Scientist: The target is thioredoxin domain-containing protein 17 from Lymnaeoidea, and the binder is a nanobody, numbered sequentially along its chain.

Target sequence: MNMVRTISVHGYEALTKALSGIQGSVYILFSGSQDEYGVSWCPDCVKAEPVINKNLEKAPSDATFIHCHVGDRNYWKKQDNEFRKDPKFLVKCVPTLLKFGSPQRLEEEQLFKDDLIQMMFEED

Starting design: QVQLVESGGGLVQAGGSLRLSCAASGFTVSNSDAHWYRQAPGKEREWVAAIYGSRGVTHYADSVKGRFTISRDNAKNTVYLQMNSLKPEDTAVYYCNVQGLVEYGISIRYWGQGTQVTVSS

This is the structural model for those sequences.
């Protein structure tokens, strides 16, 4: 059984709402949103998700994992979108996995690597 | 109150079949993403199958492709895993995982308690 609290949010407002009141370590995965068939427009996000999910049990026991669906491809490509602008996130690409409040992050192909994900969950 | 109750596990001889059920209450599965996972003793949990979106697009792990089928019955609010041509390597506790909406734009993943499948040679 996965011990880490797992939340999915759709869009910037839902992310900011979900972040309020969370205690403990927070990790956020930013991914391209899914279509009506459940397929993300972001192929690397589709590839990364099972690798990340496999390693969630290695996160701190008080951690919260947030899977943030950033929006459709058109929204994401706008360089002035909220995820790219907000100094708390400054997301440049998807997929991105970051530790909230820390400079620690993994981007794109790094998220296909079990050892990098494990190291990120096991660091202070 | 959300509940997921798995059933349908048991002991079966190699080559046999079982159908696992995951009945949901407290939310509707018709458009929810659903997954099956399994965990054998002393091994890491592994993903088995998924069904996504309103159209029900399915995906499978290579180890079960062609033998297992995930499906949904919206009228019964239930997710299924049909397992055919079972092998001793399929022995594990099987867990369903269904994503349920709790607030606009915010969903939580719910897990069942698991059902044991044992495949004898």
């Amino acid at each position: 059984m996965n011990m880490v609290r797992t939340i999915s949010v759709h869009g910037y407002e839902a992310l900011t709402k979900a972040l309020s009141g969370i205690q403990g370590s927070v990790y956020i995965l930013f991914s391209g949103s899914q279509d009506e068939y459940g397929v993300s427009w972001c192929p690397d996000c589709v590839k990364a998700e099972p690798v990340i999910n496999k390693n969630l049990e290695k996160a701190p026991s008080d951690a919260t994992f947030i899977h943030c669906h950033v929006g459709d491809r058109n929204y994401w490509k706008k360089q002035d979108n909220e995820f790219r602008k907000d100094p708390k996130f400054l997301v440049k690409c998807v997929p991105t996995l970051l530790k909230f409040g820390s400079p620690q992050r993994l981007e794109e192909e790094q998220l296909f690597k079990d050892d990098l994900i494990q190291m990120m969950f096991e660091e202070d | 109150q959300v509940q997921l109750v798995e059933s349908g596990g048991g002991l079966v001889q190699a080559g046999g079949s079982l159908r696992l059920s995951c009945a949901a209450s407290g939310f509707t599965v018709s458009n929810s993403d659903a997954h099956w996972y399994r965990q054998a003793p002393g091994k890491e949990r592994e993903w088995v199958a998924a069904i996504y979106g309103s159209r029900g697009v399915t995906h499978y792990a290579d180890s079960v492709k062609g033998r297992f089928t995930i499906s949904r019955d919206n009228a019964k609010n239930t997710v299924y895993l049909q397992m055919n041509s079972l092998k001793p390597e399929d022995t594990a506790v099987y867990y369903c995982n269904v994503q349920g909406l709790v607030e606009y734009g915010i969903s939580i993943r719910y897990w069942g308690q698991g059902t044991q499948v044992t495949v004898s040679s």

How does it sit?

Colleague: The prediction finds no dependable placement for it. All the structures and outcomes here are computed rather than measured, so real binding may differ.

Scientist: What's the likely effect of G53W/S54F, in the binder's CDR2?

Colleague: Likely a loss in binding. Two small residues become bulky aromatics, but with the placement uncertain before and after, no contact explains the loss.

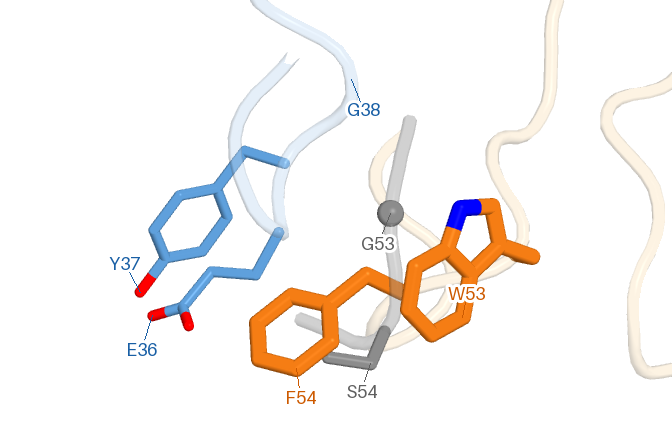
G53W/S54F near target E36, Y37 and G38, with old side chains gray, new ones orange and target residues blue. In every panel, a dashed line is a polar contact in that particular model; only those that persist from model to model count as bonds in the text.

Scientist: Would G53D alone hurt the binder's grip?

Colleague: Yes, it is predicted to weaken binding. The binder still has no settled position. Both variants remove G53, so its flexibility may matter, though that is only a guess.

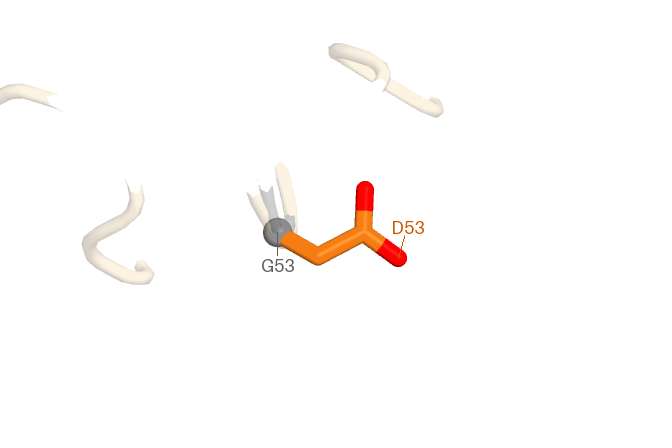
G53D, with the old binder overlaid on the new pose and no target residue near enough to draw.

Scientist: Suppose I108N/R109L were introduced into CDR3. What would happen?

Colleague: Binding would probably weaken. One position turns polar and the other loses its charge, with no reliable interface to show which matters.

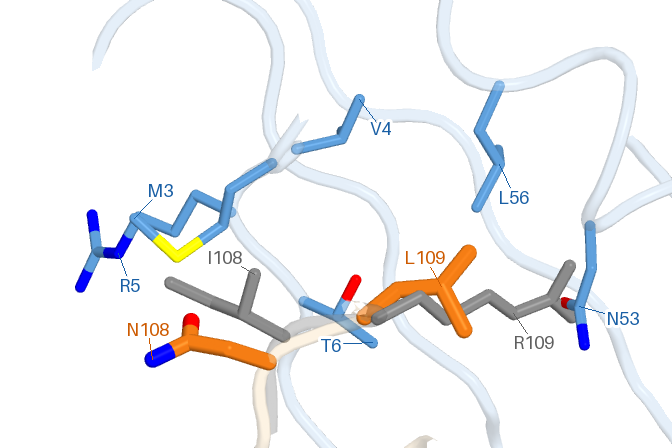
I108N/R109L, with the old binder overlaid on the new pose, near target residues including M3, R5 and T6.

Scientist: Could V57I/I108K give a tighter hold?

Colleague: No, a looser hold is predicted. CDR2 gains a little bulk and CDR3 a positive charge, yet the docking remains unresolved. The starting design is still the running best.

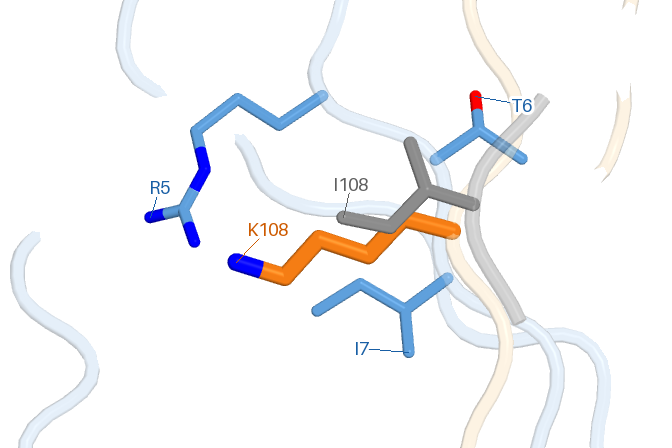
I108K beside target R5, T6 and I7.

Scientist: Give me a call on R55K/Q99L: keep, cut, or indifferent?

Colleague: Keep; predicted binding improves greatly, and a definite pose appears. In CDR2, K55 rests against target loop residue E36. In CDR3, L99 lies against S8 on a target strand. Lysine suits an acidic neighbor, and leucine may be easier to bury than glutamine, but the edits come together, so neither gets sole credit.

This becomes the running best. Its CDR3 runs alongside that strand, with binder G105, S107 and R109 making backbone hydrogen bonds to target H10, S8 and T6, respectively.

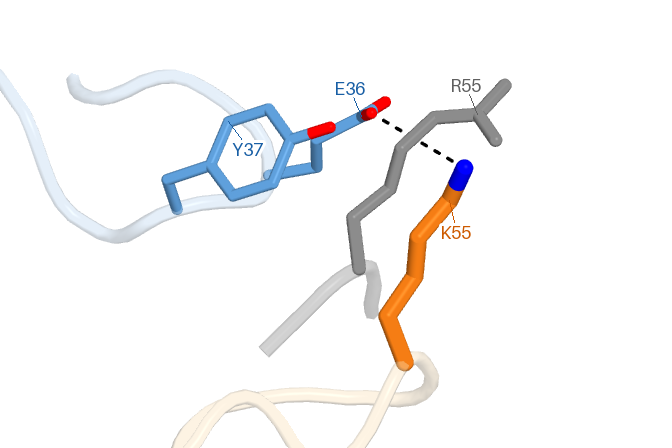
R55K beside target E36 and Y37.

Scientist: What's the likely effect of I106L on that design?

Colleague: Likely a large loss in binding. Binder I106 nestles between target V9 on the strand and A14, K17 and A18 on a helix. With leucine, the pose becomes uncertain. Both are equally sized and hydrophobic, so shape seems to matter: isoleucine branches closer to the backbone, which also favors an extended strand.

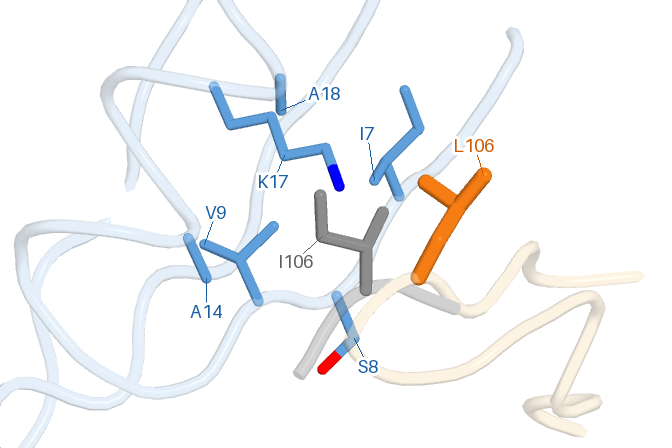
I106L among target residues including V9, A14, K17 and A18.

Scientist: Would the I108W variant hurt the grip?

Colleague: Yes, it is expected to weaken binding severely. Binder I108 only grazes target T6 and I7, yet tryptophan leaves no trustworthy pose. Sitting between two strand-pairing residues, a large ring may disturb their alignment.

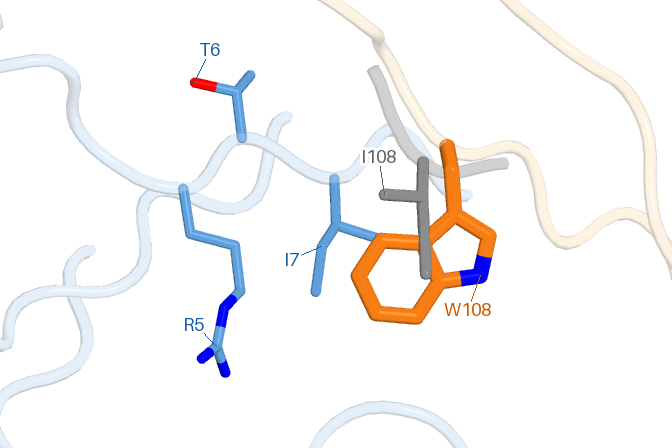
I108W beside target R5, T6 and I7.

Scientist: Suppose K55R/S107I were introduced. What would happen?

Colleague: Binding would probably weaken a great deal. Binder K55 lay against target E36 and S107 bonded to the backbone of S8; now the binder can't be placed reliably. Restoring arginine may undo the earlier gain, or isoleucine may crowd the strand. This pair can't separate those possibilities.

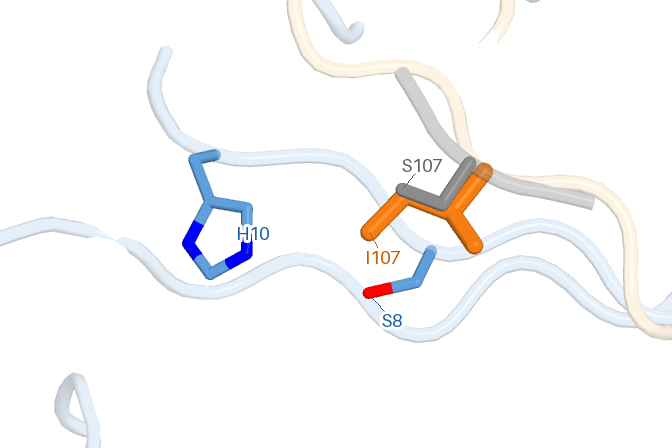
S107I near target S8 and H10, with the variant overlaid on the earlier design's pose.

Scientist: Could Y104S/I108T give a tighter hold?

Colleague: No, the predicted hold is looser, though the pose survives. Binder Y104 brushed target A14, whereas serine makes no lasting contact. T108 keeps the light touch on T6 and I7, perhaps because threonine branches like isoleucine. Either edit could carry the cost.

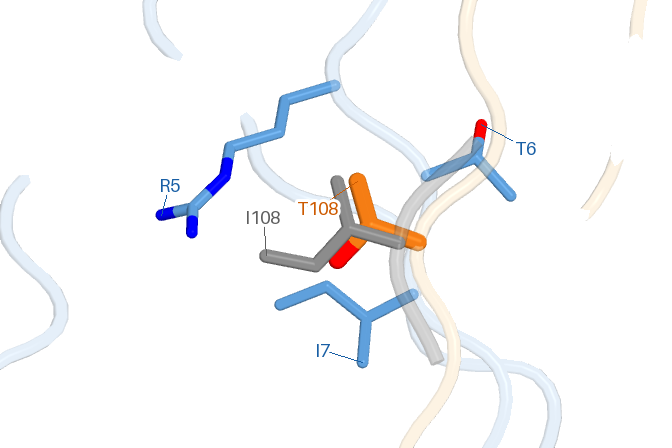
I108T beside target R5, T6 and I7.

Scientist: Your call on E103K/I108L, both in CDR3?

Colleague: Cut; predicted binding worsens sharply, and the pose is no longer dependable. Binder E103 lay against target K17 and formed a salt bridge with it, so lysine there would face a like charge. That is a plausible cause, but leucine also changes the branching at 108, next to target T6 and I7.

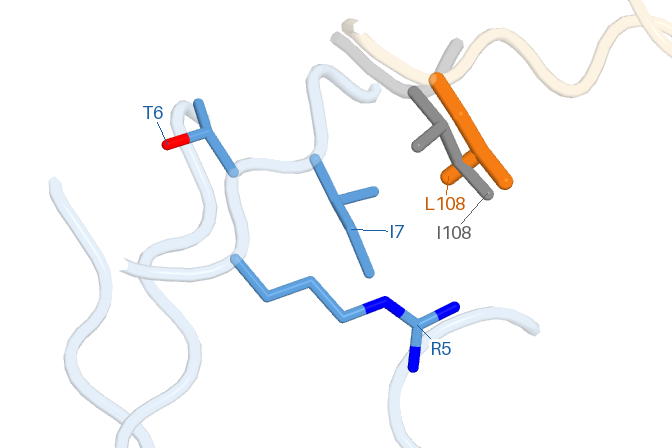
I108L near target R5, T6 and I7, with the variant overlaid on the earlier design's pose.

Scientist: What's the likely effect of S107G?

Colleague: Likely a large loss in binding. Glycine keeps the backbone bond to target S8, but two framework contacts vanish: binder R45 with target M1, and binder W111 with target M3. A more flexible CDR3 may hold the nanobody's body less steadily against the target's N-terminus.

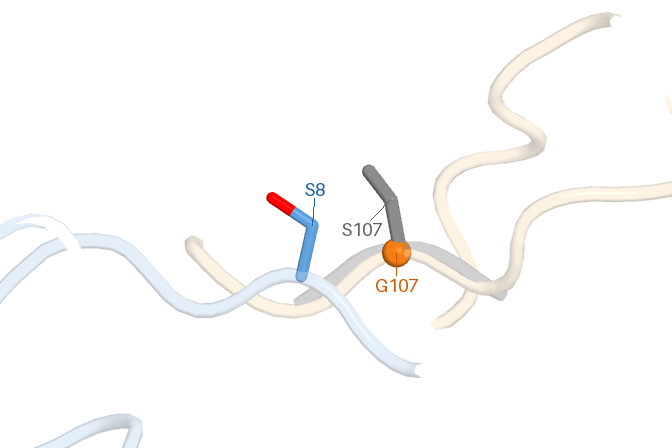
S107G beside target S8.

Scientist: Would the R109Y variant hurt the grip?

Colleague: Yes, predicted binding falls steeply. Binder R109 both bonds to the backbone of target T6 and leans against that residue. With tyrosine, no convincing pose remains. A backbone bond needs no particular side chain, so the rigid ring may simply fit poorly here.

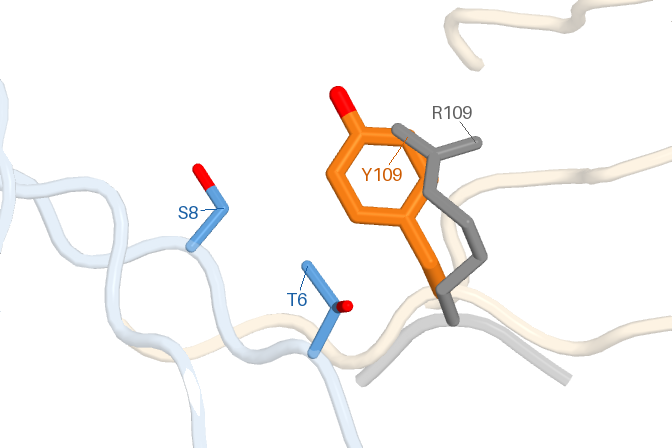
R109Y beside target T6 and S8.

Scientist: Suppose G105I were introduced. What would happen?

Colleague: Binding would probably weaken greatly. Binder G105 bonded to the backbone of target H10, while isoleucine only skims I7, S8 and V9, and the pose shifts. Binder E103 loses its salt bridge to K17, and I106 leaves V9 and A14.

In the shifted pose, binder Y37 reaches target P50 and K54, but binder D33 comes close to the like-charged E49. Position 105 seems to need glycine's small size or backbone freedom.

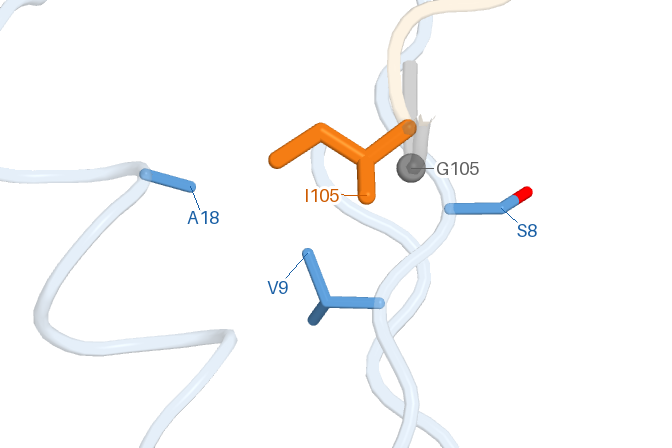
G105I near target S8, V9 and A18, with the old binder overlaid on the new pose.

Scientist: Could Y104F give a tighter hold?

Colleague: No, the predicted hold stays similar. Removing the hydroxyl loses the faint contact with target A14, which apparently contributes little. R55K/Q99L remains the running best.

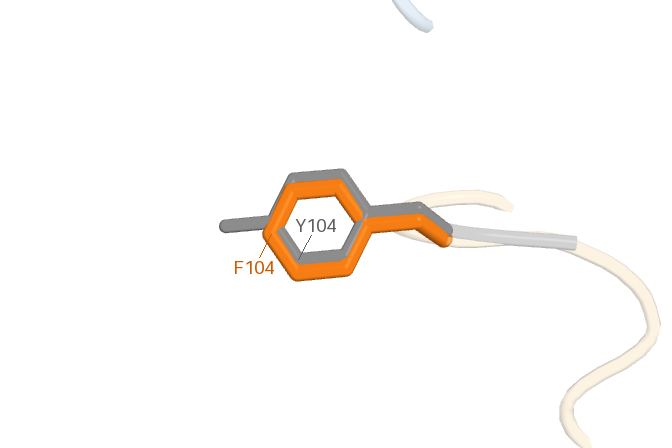
Y104F, with no target residue near enough to draw.

Scientist: And Y52R, in CDR2: keep, cut, or indifferent?

Colleague: Keep; predicted binding improves greatly. Binder Y52 only brushed target Y37, whereas arginine forms a salt bridge with E49 on a target helix. Its long, positively charged side chain seems to turn a marginal contact into an anchor. Y52R joins R55K/Q99L in the running best.

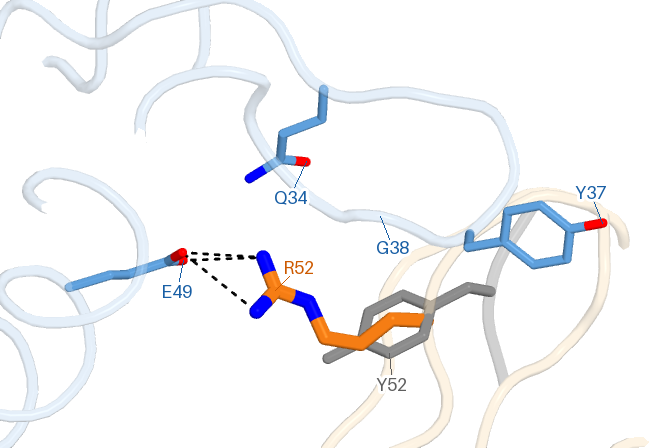
Y52R among target Q34, Y37, G38 and E49.

Scientist: What's the likely effect of R52L/E103Q?

Colleague: Likely a large loss in binding. Binder L52 gives up the salt bridge to target E49 and only grazes E36, Y37 and G38. Q103 keeps roughly glutamate's shape but lacks its charge, leaving a faint touch on K17. Two salt bridges go at once, so their shares of the loss are unknown.

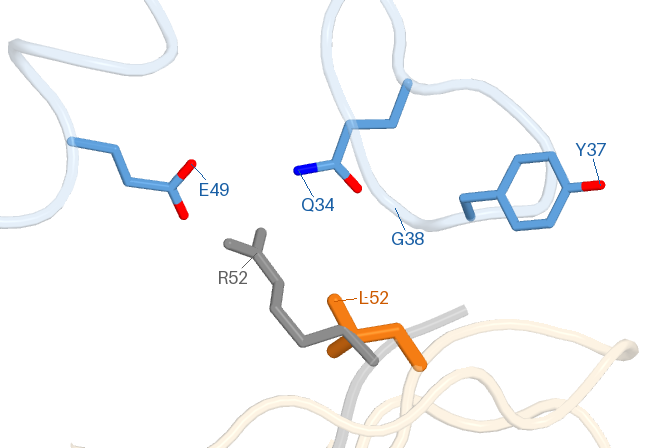
R52L among target Q34, Y37, G38 and E49.

Scientist: Would the R52F/R109A variant hurt the grip?

Colleague: Yes, it is expected to weaken binding a great deal. Binder F52 has no lasting target contact, and S54 and K55 lose their backbone bonds to target E36. Binder E44 moves from near target E57 to a salt bridge with K54, and binder H59 bonds to the backbone of target Y37, apparently without compensating.

A109 retains both the backbone bond and the close contact with target T6. That points toward the loss of R52, although the edits aren't isolated.

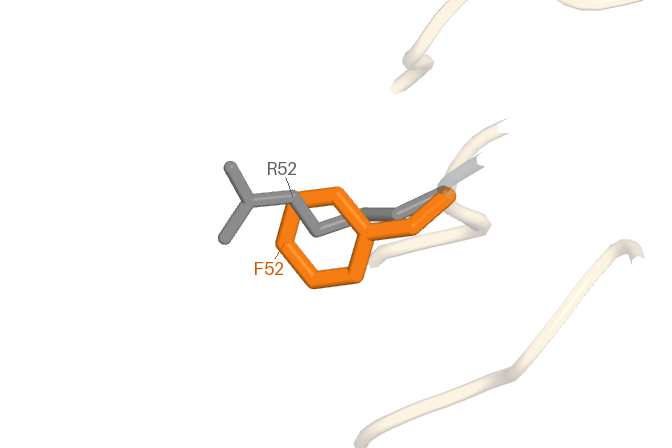
R52F, with the old binder overlaid on the new pose and no target residue near enough to draw.

Scientist: Which design comes out best overall?

Colleague: The one carrying Y52R/R55K/Q99L. It has a confidently modelled interface and is predicted to bind far better than the start.

Final design: QVQLVESGGGLVQAGGSLRLSCAASGFTVSNSDAHWYRQAPGKEREWVAAIRGSKGVTHYADSVKGRFTISRDNAKNTVYLQMNSLKPEDTAVYYCNVLGLVEYGISIRYWGQGTQVTVSS

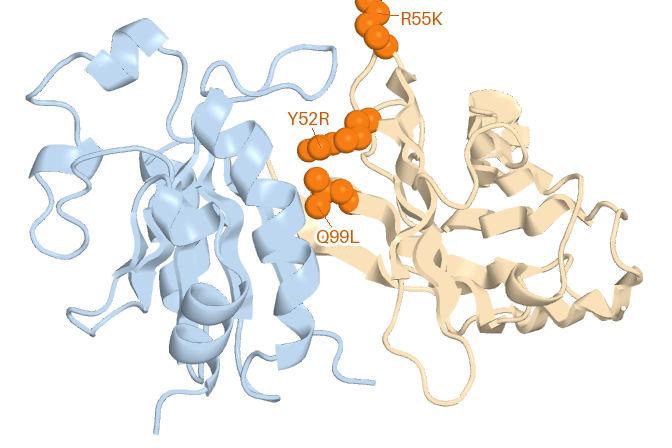
The final complex, with the target pale blue, the binder pale orange and the side chains changed from the start as orange spheres.

Scientist: So what does this target want from a binder?

Colleague: The predictions favor a CDR3 that pairs with the target's T6 to H10 strand through binder G105, S107 and R109. They favor glycine at 105, serine at 107, and isoleucine at 106 to fit against target V9, A14, K17 and A18. Binder L99 adds a nonpolar side chain against S8.

They also favor complementary charges: binder R52 for target E49, and probably E103 for K17. Binder S54, K55 and V57 hold the target loop at E36 and Y37, while framework Q39, R45, Y95 and W111 cover target M1 and M3.

The predictions argue against large rings at 108 or 109, bulk at 105, extra flexibility at 107, and losing the salt bridges. Position 104 tolerates either tyrosine or phenylalanine, but at 106 even leucine is a poor substitute for isoleucine.